# Designing an antibody against an SCP2 domain

A glutamate in a short loop between helices marks this site on an SCP2 sterol-binding domain-containing protein from Actinomycetes. The binder is an antibody Fv. All structures here are modelled, and each outcome reflects a computed assessment of the interface rather than a measurement.

Target: MTTKPAADEMFRFIGSTFEAARSDEAILAKMKGLQGTMKVITTDPDGVLIIDMATQEAREGSAEEEADATLRMSTTAANLFWQGELNLLASMTRGLVRVQGKKSLIVRVLPIATKLFPLYVQTVTDAGREDLLVEKPSPASA

Starting design: VH: QVQLVQSGAEVKKPGASVKVSCETSGYISRSDYISWVRQAPGHGLEWMGWIALYDGNTNYAQKLQGRVTMTTDTSTSTAYMELRSLRSDDTAVYYCARNMNGINAGAYWGQGTLVTVSS VL: DIQMTQSPSSVSASVGDRVTITCRASQGIDYQLAWFQHKPGKAPKLLIYAALNLQSGVPSRFSGSGSGTDFTLTISSLQPEDFATYYCQQSYIPPYTFGQGTRLEIK

Predicted structure:
């Protein structure tokens, strides 16, 4: 099944998400004062993303690049996380997401990341890739 | 914004069963689950188990294994907790709590359901 | 099972005081700890999640710290509405156990 993004799509979707976040004064204010870089290594397909909290940017990087924290997960897990459909802390305990380095950075940015989930969904929607979004369960009165 | 509304208080005899409902509102993600927590008079909070809202997967406290069943009805957005073979020490206020995406804790709680088990 | 031990069991303090409550896990739980406030007749209220993060709508006088096995809830300037019982809960490995509670009383 092709329900996972290509590596270059992940870079674009997450990059555009941070671009939208920088244009939102309330979200930007919550990110102010954060420091550090996170490296996200995805598999199947493979990719490396660098997220810089000081500049609020996300870009393609290399696996050898230094970062304060490194997260390893599948591309499917990354796509679910950015939609708000993956419990990150539980996934770390279960080994689905592996973390090296400064774990406190991950914990501190998590509440901010949850504010970004609607922006990611909108970015994916605007790109015409609704096939990547989780189908919402509907209550009977929906 | 998310609300959890529980069924009303119940009085039961030892050996009976009770089924408490918990209706929740709002979007349900793959990472959401309902935890059930109880508090007996004079005691602290006790975790009973959880049920994943997306797929109905459950995890029960070992001391309750065999006596508890948690289910969901997605058409009504309602979770249920059934406790069987009731004893007097099952007298407690029973809470449901919703663990939301990105928050690994009960962010929203029902109002509680008093279950009294007496002869 | 992971045992969660709170200290003290109770504390009496005055409005304006700084209060600390500790919670110790019997094994490492990383940051997977939450703090709750519970008042009689009301549902528990989430204060702190993931050990460090203040829940939306909770006053900034509440803060959490710690990781691994040792955790602290701090109320920087106690208010009359803060008298309650406080619980920690781990969410690292089921069963997701609570501490035994700390009763905070206002003098």
């Amino acid at each position: 099944m092709t329900t996972k993004p290509a590596a270059d799509e992940m870079f674009r979707f997450i990059g555009s998400t941070f671009e939208a976040a920088r244009s939102d004064e309330a979200i930007l204010a919550k990110m102010k004062g954060l420091q550090g870089t996170m490296k996200v290594i995805t598999t199947d397909p493979d990719g490396v993303l660098i997220i810089d909290m000081a500049t609020q940017e996300a870009r393609e990087g290399s696996a050898e690049e230094e970062a304060d924290a490194t997260l390893r997960m599948s591309t499917t897990a990354a796509n679910l996380f950015w939609q708000g459909e993956l419990n990150l802390l539980a996934s770390m305990t279960r080994g689905l997401v592996r973390v090296q380095g400064k774990k406190s950075l991950i914990v501190r940015v998590l509440p901010i990341a949850t504010k970004l989930f609607p922006l990611y969904v909108q970015t994916v929607t605007d790109a015409g890739r609704e096939d990547l979004l989780v189908e919402k369960p509907s209550p009977a009165s929906a | 914004q998310v609300q959890l509304v529980q069924s009303g208080a119940e009085v039961k005899k030892p050996g009976a069963s009770v089924k408490v409902s918990c209706e929740t509102s709002g979007y349900i993600s793959r990472s959401d689950y309902i935890s059930w927590v109880r508090q007996a008079p004079g005691h602290g909070l006790e975790w009973m188990g959880w049920i994943a809202l997306y797929d109905g997967n459950t995890n029960y406290a070992q001391k309750l294994q065999g006596r508890v069943t948690m289910t969901t009805d997605t058409s009504t957005s309602t979770a249920y907790m059934e406790l069987r073979s009731l004893r007097s020490d099952d007298t407690a206020v029973y809470y449901c709590a919703r663990n939301m995406n990105g928050i690994n804790a009960g962010a929203y709680w029902g109002q509680g359901t008093l279950v009294t088990v007496s002869s | 099972d992971i045992q969660m031990t709170q200290s003290p069991s109770s504390v009496s303090a005055s409005v304006g005081d700084r209060v600390t409550i500790t919670c110790r896990a019997s094994q490492g739980i990383d940051y997977q700890l939450a703090w709750f406030q519970h008042k009689p007749g009301k549902a528990p209220k989430l204060l702190i999640y993931a050990a460090l993060n203040l829940q939306s709508g909770v006053p900034s006088r509440f803060s959490g710290s710690g990781s691994g096995t040792d955790f602290t809830l701090t109320i920087s300037s106690l208010q009359p509405e803060d008298f309650a019982t406080y619980y920690c809960q781990q969410s690292y490995i089921p069963p997701y156990t609570f501490g035994q509670g700390t009763r905070l009383e206002i003098k």

H: and L: mark the antibody's heavy and light chains, each numbered sequentially, and residues without a prefix belong to the target. Initially, the heavy chain meets the loop around that glutamate, Glu85, along with Val134 and Lys136. The light chain covers helical residues from Leu89 to Pro111.

## H:Ser29Arg + H:Arg30Glu

Is this pair predicted to strengthen binding? No, binding gets weaker, and the starting design stays.

In CDR-H1, H:Ser29 only grazes the target, whereas arginine forms salt bridges with Glu85 and Glu135. H:Glu30 keeps the backbone hydrogen bond to Glu85 but loses the packing on Val134 and brings its negative charge near Glu85. That repulsion may outweigh the new bridges.

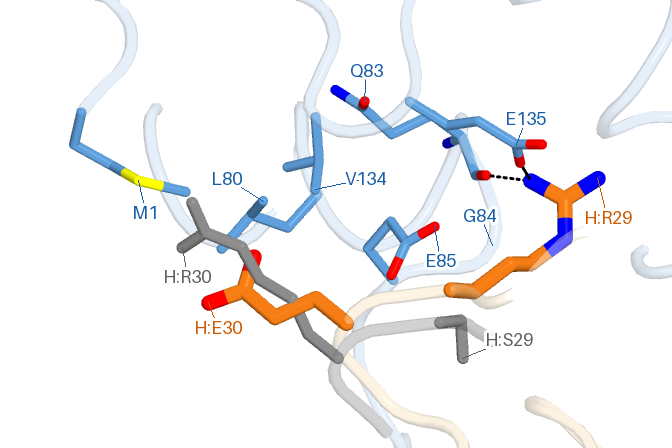
H:Ser29Arg + H:Arg30Glu near Glu85, Val134 and Glu135, with old side chains gray, new ones orange and target residues blue. Here and below, any dashes link polar atoms that lie close in one sampled model; the text goes by what most predictions agree on, which may be fewer bonds.

## H:Asn101Arg + L:Tyr31Phe

Is this variant predicted to bind more strongly? Yes, it appears to, and it becomes the best design so far.

In CDR-H3, H:Arg101 keeps asparagine's backbone hydrogen bond and packing with Gly84, and adds a bond to the Gln83 backbone and salt bridges to Glu85 and Glu135. In CDR-L1, L:Phe31 rests on Lys103, Ser104 and Val107 as tyrosine does. Elsewhere, H:Ser31 bonds to the Gly84 backbone, H:Ile103 meets Leu110 and Thr114, and H:Asn104 releases Asn87. Charge pairing is a plausible cause, but neither replacement is tested alone.

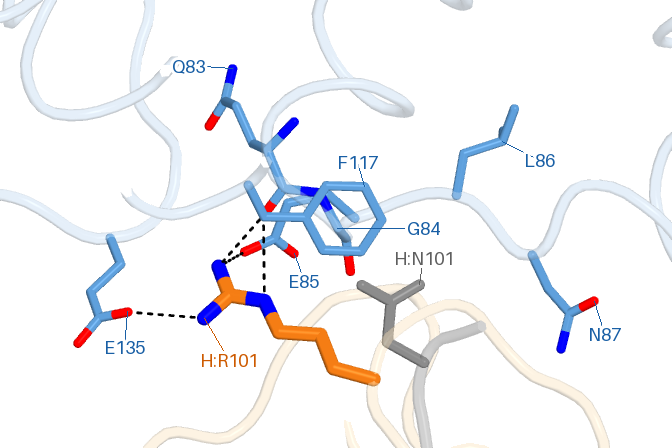
H:Asn101Arg beside Gln83, Gly84, Glu85 and Glu135.

## H:Asn99Ile + L:Tyr92Arg

Can I order this pair without expecting to lose binding? No, predicted binding drops sharply, so it is set aside.

Position H:99 makes no stable contact as either residue. In CDR-L3, L:Tyr92 lies against Thr93, while arginine finds no lasting partner, and the antibody docks differently. Losing the ring may matter, though either replacement could be responsible.

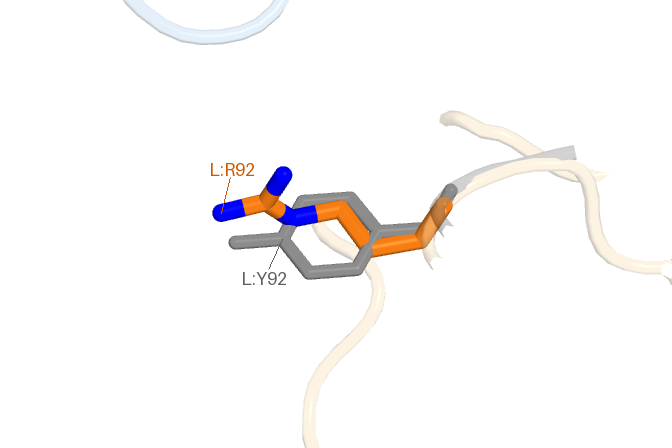
L:Tyr92Arg, with the old binder overlaid on the new pose and no target residue near enough to draw.

## H:Tyr33Val

Does H:Tyr33Val strengthen modelled binding? No, it stays about the same, and tyrosine remains.

Neither side chain touches the target consistently, which probably explains the tolerance. H:Ser31 loses its hydrogen bond to Gly84 at no evident cost.

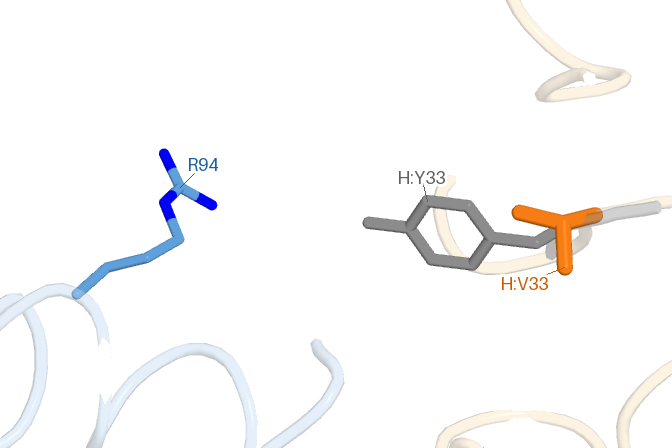
H:Tyr33Val with target Arg94.

## H:Ser29Asp + L:Phe31Ile

Is this variant predicted to bind more strongly? No, it appears far weaker and is dropped.

H:Asp29 loses serine's glancing contact with Gly84 and Glu85. The antibody adopts another pose, with L:Ile31 on Thr76, Ala77 and Leu96 instead of Lys103, Ser104 and Val107. An acid may be unwelcome near Glu85, or branched isoleucine may substitute poorly for a flat ring.

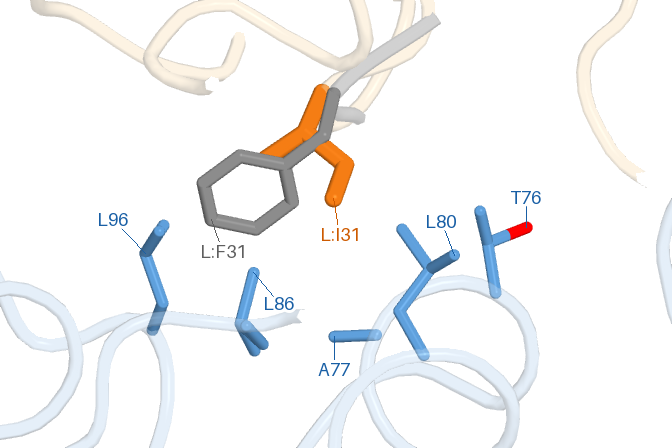
L:Phe31Ile near Thr76, Ala77 and Leu96, with the old binder overlaid on the new pose.

## L:Asp30Ala

Can I order L:Asp30Ala and expect binding to hold? No, the prediction falls steeply, so aspartate stays.

Alanine cannot replace the salt bridge to Lys103. The pose shifts, and the heavy chain suffers too: H:Arg101 leaves Gly84, and H:Tyr27 stops packing on Glu85. This charge pair seems to position the whole antibody.

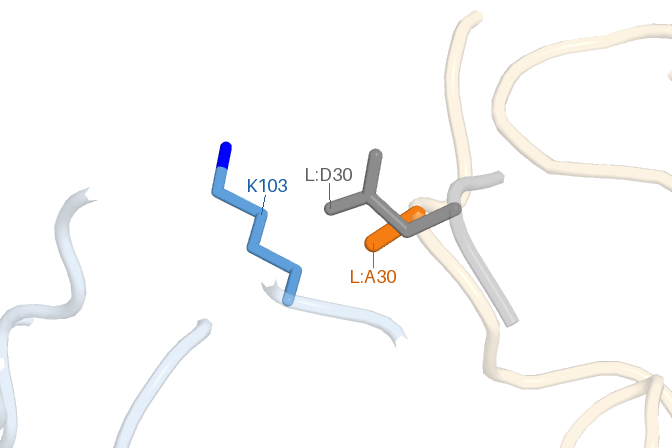
L:Asp30Ala beside Lys103.

## L:Leu52Met

Does L:Leu52Met improve predicted binding? No, it weakens it, and leucine is kept.

Both side chains pack from CDR-L2 against Val107 and Arg108, so the contacts do not explain the loss. Methionine's greater flexibility may make it a poorer fit.

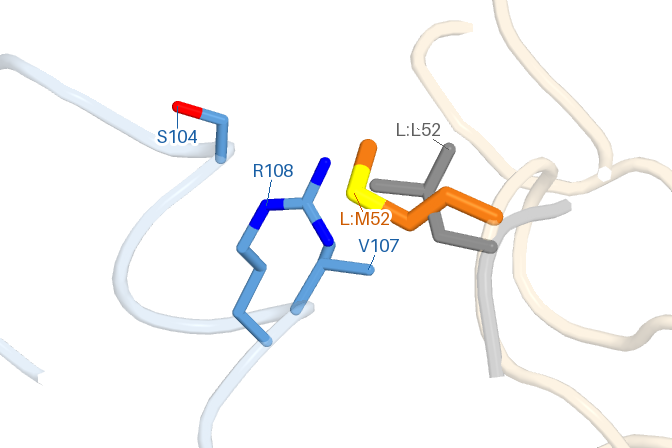
L:Leu52Met beside Val107 and Arg108.

## H:Ser31Asp

Is the H:Ser31Asp variant predicted to bind more tightly? No, it appears weaker and is discarded.

Serine bonds to the Gly84 backbone and touches Leu86. Aspartate trades these for packing on Asn87, while H:Tyr27 loses its packing on Glu85. A carboxylate probably suits this already acidic loop poorly.

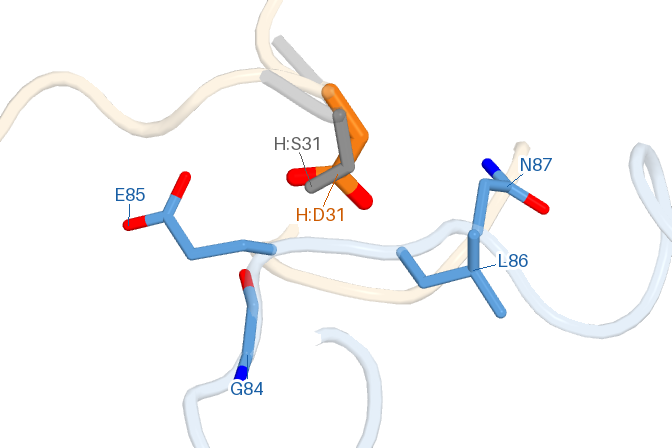
H:Ser31Asp beside the loop from Gly84 to Asn87.

## H:Arg30Phe + H:Asn99Leu

Can I order this pair without worrying about binding? No, a large loss is predicted, and the best design so far stands.

H:Phe30 keeps the backbone bond to Glu85 and the Val134 contact, but neither it nor H:Tyr27 now packs on Glu85. H:Ser29 gains a hydrogen bond to Glu85, while H:Arg101 comes near the like charge of Lys136. H:Leu99, like asparagine, has no stable target contact. The ring may be too bulky, or replacing H:Asn99 may disturb CDR-H3 from within.

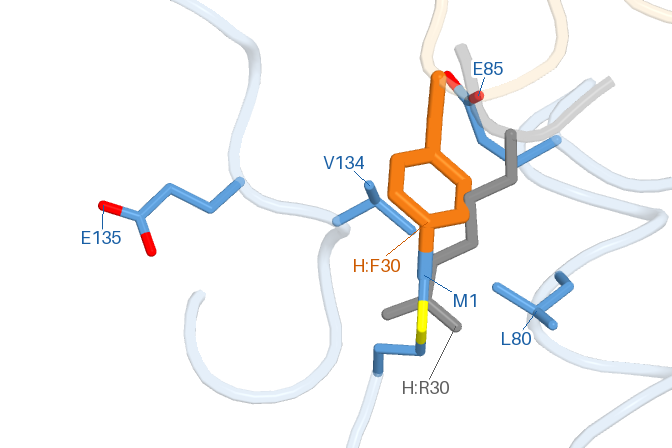
H:Arg30Phe near Glu85, Val134 and Glu135.

## H:Gly102Trp + L:Leu52Trp

Does this pair strengthen binding in the model? No, it fares far worse and is not kept.

H:Gly102 lightly touches Gly84 and Leu86 through Leu88, and L:Leu52 sits on Val107 and Arg108. With the tryptophans, no reliable pose emerges, so new contacts cannot be read. Crowding at either position is a reasonable guess.

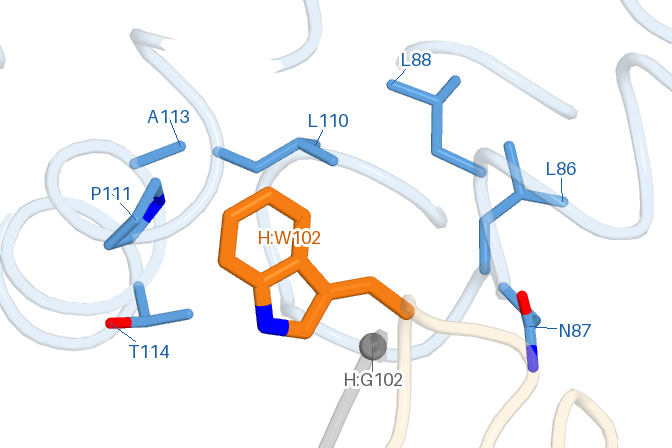
H:Gly102Trp with Leu86, Asn87, Leu88 and Leu110.

## H:Arg30Leu

Is the H:Arg30Leu variant predicted to bind more strongly? Yes, and it becomes the best design so far.

Leucine preserves the backbone bond to Glu85 and the packing on Glu85 and Val134, while H:Ser31 loses its bond to Gly84. These contacts do not explain the gain. Arginine forms no salt bridge here, so a neutral, medium-sized side chain may cover Val134 at less cost.

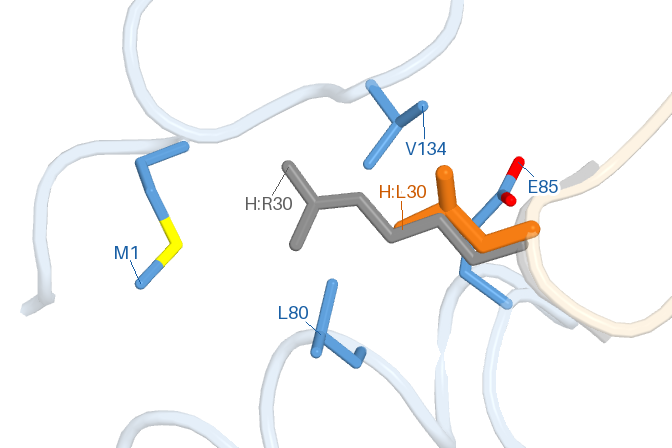
H:Arg30Leu beside Glu85 and Val134.

## H:Ser31Thr + H:Ile103Phe

Can I order this pair without expecting a loss? Yes, predicted binding improves, and both replacements carry forward.

Where serine now only brushes the loop, H:Thr31 packs on Glu85, Leu86 and Asn87, perhaps helped by its extra methyl group. H:Phe103 keeps the Leu110 contact but loses Thr114. H:Tyr27 shifts its packing from Glu85 and Glu135 to Lys136, where it also gains a hydrogen bond. H:Asn104 regains Asn87, and H:Arg101 loses its Glu135 bridge. The credit cannot be divided between the replacements.

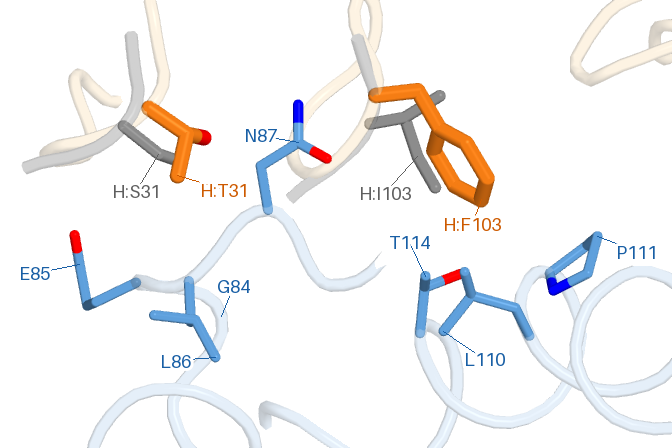
H:Ser31Thr + H:Ile103Phe with Glu85, Leu86, Asn87 and Leu110.

## L:Tyr92Arg

Does L:Tyr92Arg alone strengthen predicted binding? No, binding becomes much weaker, so tyrosine stays.

Arginine hardly reaches Thr93, where the ring packs. L:Gln32 also loses its hydrogen bond to the Leu89 backbone, and H:Tyr27 its bond to Lys136. The ring apparently steadies more than its own contact, and its removal could account for the earlier loss with H:Asn99Ile.

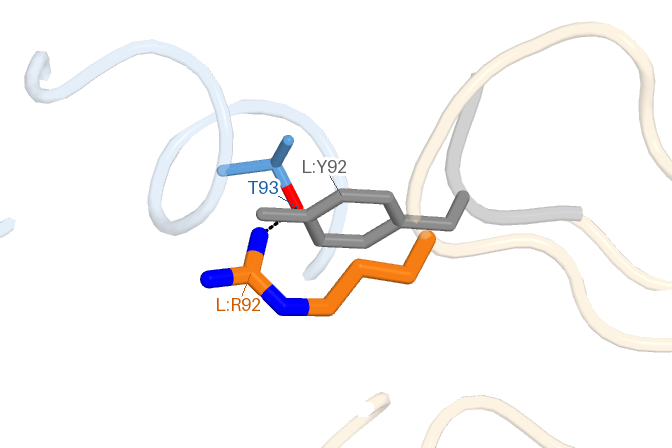
L:Tyr92Arg beside Thr93.

## H:Tyr54Met + L:Phe31Glu

Is this variant predicted to bind more strongly? No, it appears far weaker and is set aside.

No dependable pose is found. H:Tyr54 in CDR-H2 only skims Val134 and Glu135, whereas L:Phe31 packs on Lys103, Ser104 and Val107. Swapping that ring for a charge is the likelier cause, despite the nearby lysine, but this is not isolated.

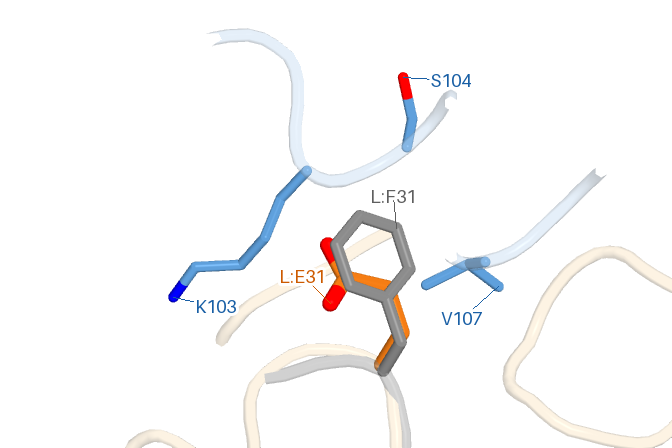
L:Phe31Glu with Lys103, Ser104 and Val107, the variant overlaid on the earlier design's pose.

## H:Tyr27Phe

Can I order H:Tyr27Phe without worrying about losing binding? Yes, it is predicted to hold steady, though with no gain, tyrosine is retained.

Phenylalanine still packs on Lys136 but loses the hydrogen bonds to Glu85 and Lys136. Those bonds apparently add little, perhaps because water can replace them.

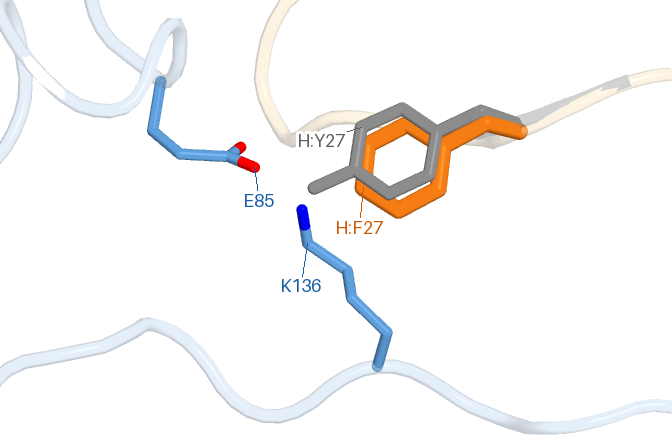
H:Tyr27Phe beside Glu85 and Lys136.

## What the target wants

The best design overall carries H:Arg30Leu + H:Ser31Thr + H:Asn101Arg + H:Ile103Phe + L:Tyr31Phe. It is predicted to bind far better than the start, with a confidently modelled interface.

Final design: VH: QVQLVQSGAEVKKPGASVKVSCETSGYISLTDYISWVRQAPGHGLEWMGWIALYDGNTNYAQKLQGRVTMTTDTSTSTAYMELRSLRSDDTAVYYCARNMRGFNAGAYWGQGTLVTVSS VL: DIQMTQSPSSVSASVGDRVTITCRASQGIDFQLAWFQHKPGKAPKLLIYAALNLQSGVPSRFSGSGSGTDFTLTISSLQPEDFATYYCQQSYIPPYTFGQGTRLEIK

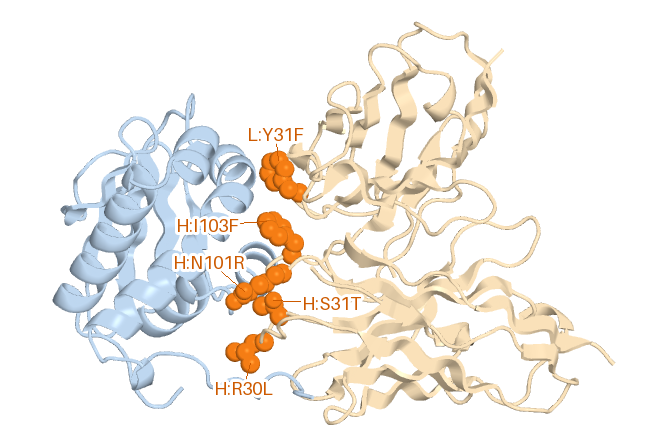
The final complex, with the target pale blue, the binder pale orange and side chains that differ from the start as orange spheres.

On the helices, the predictions favor an acid at L:30 for Lys103, tyrosine at L:92 against Thr93, and leucine at L:52 against Val107 and Arg108, each supported by a single replacement. An aromatic ring at L:31 also appears preferred. L:Gln32, L:Tyr49 and L:Asn53 supply further contacts but are untested.

Around Glu85, they favor leucine at H:30 and, on evidence from pairs, arginine at H:101, threonine at H:31 and phenylalanine at H:103 against Leu110. H:27 accepts either tyrosine or phenylalanine.

They argue against acids at H:29 through H:31, hydrophobic replacements at H:99 and tryptophan at H:102 or L:52, although among these only H:Ser31Asp is tested alone.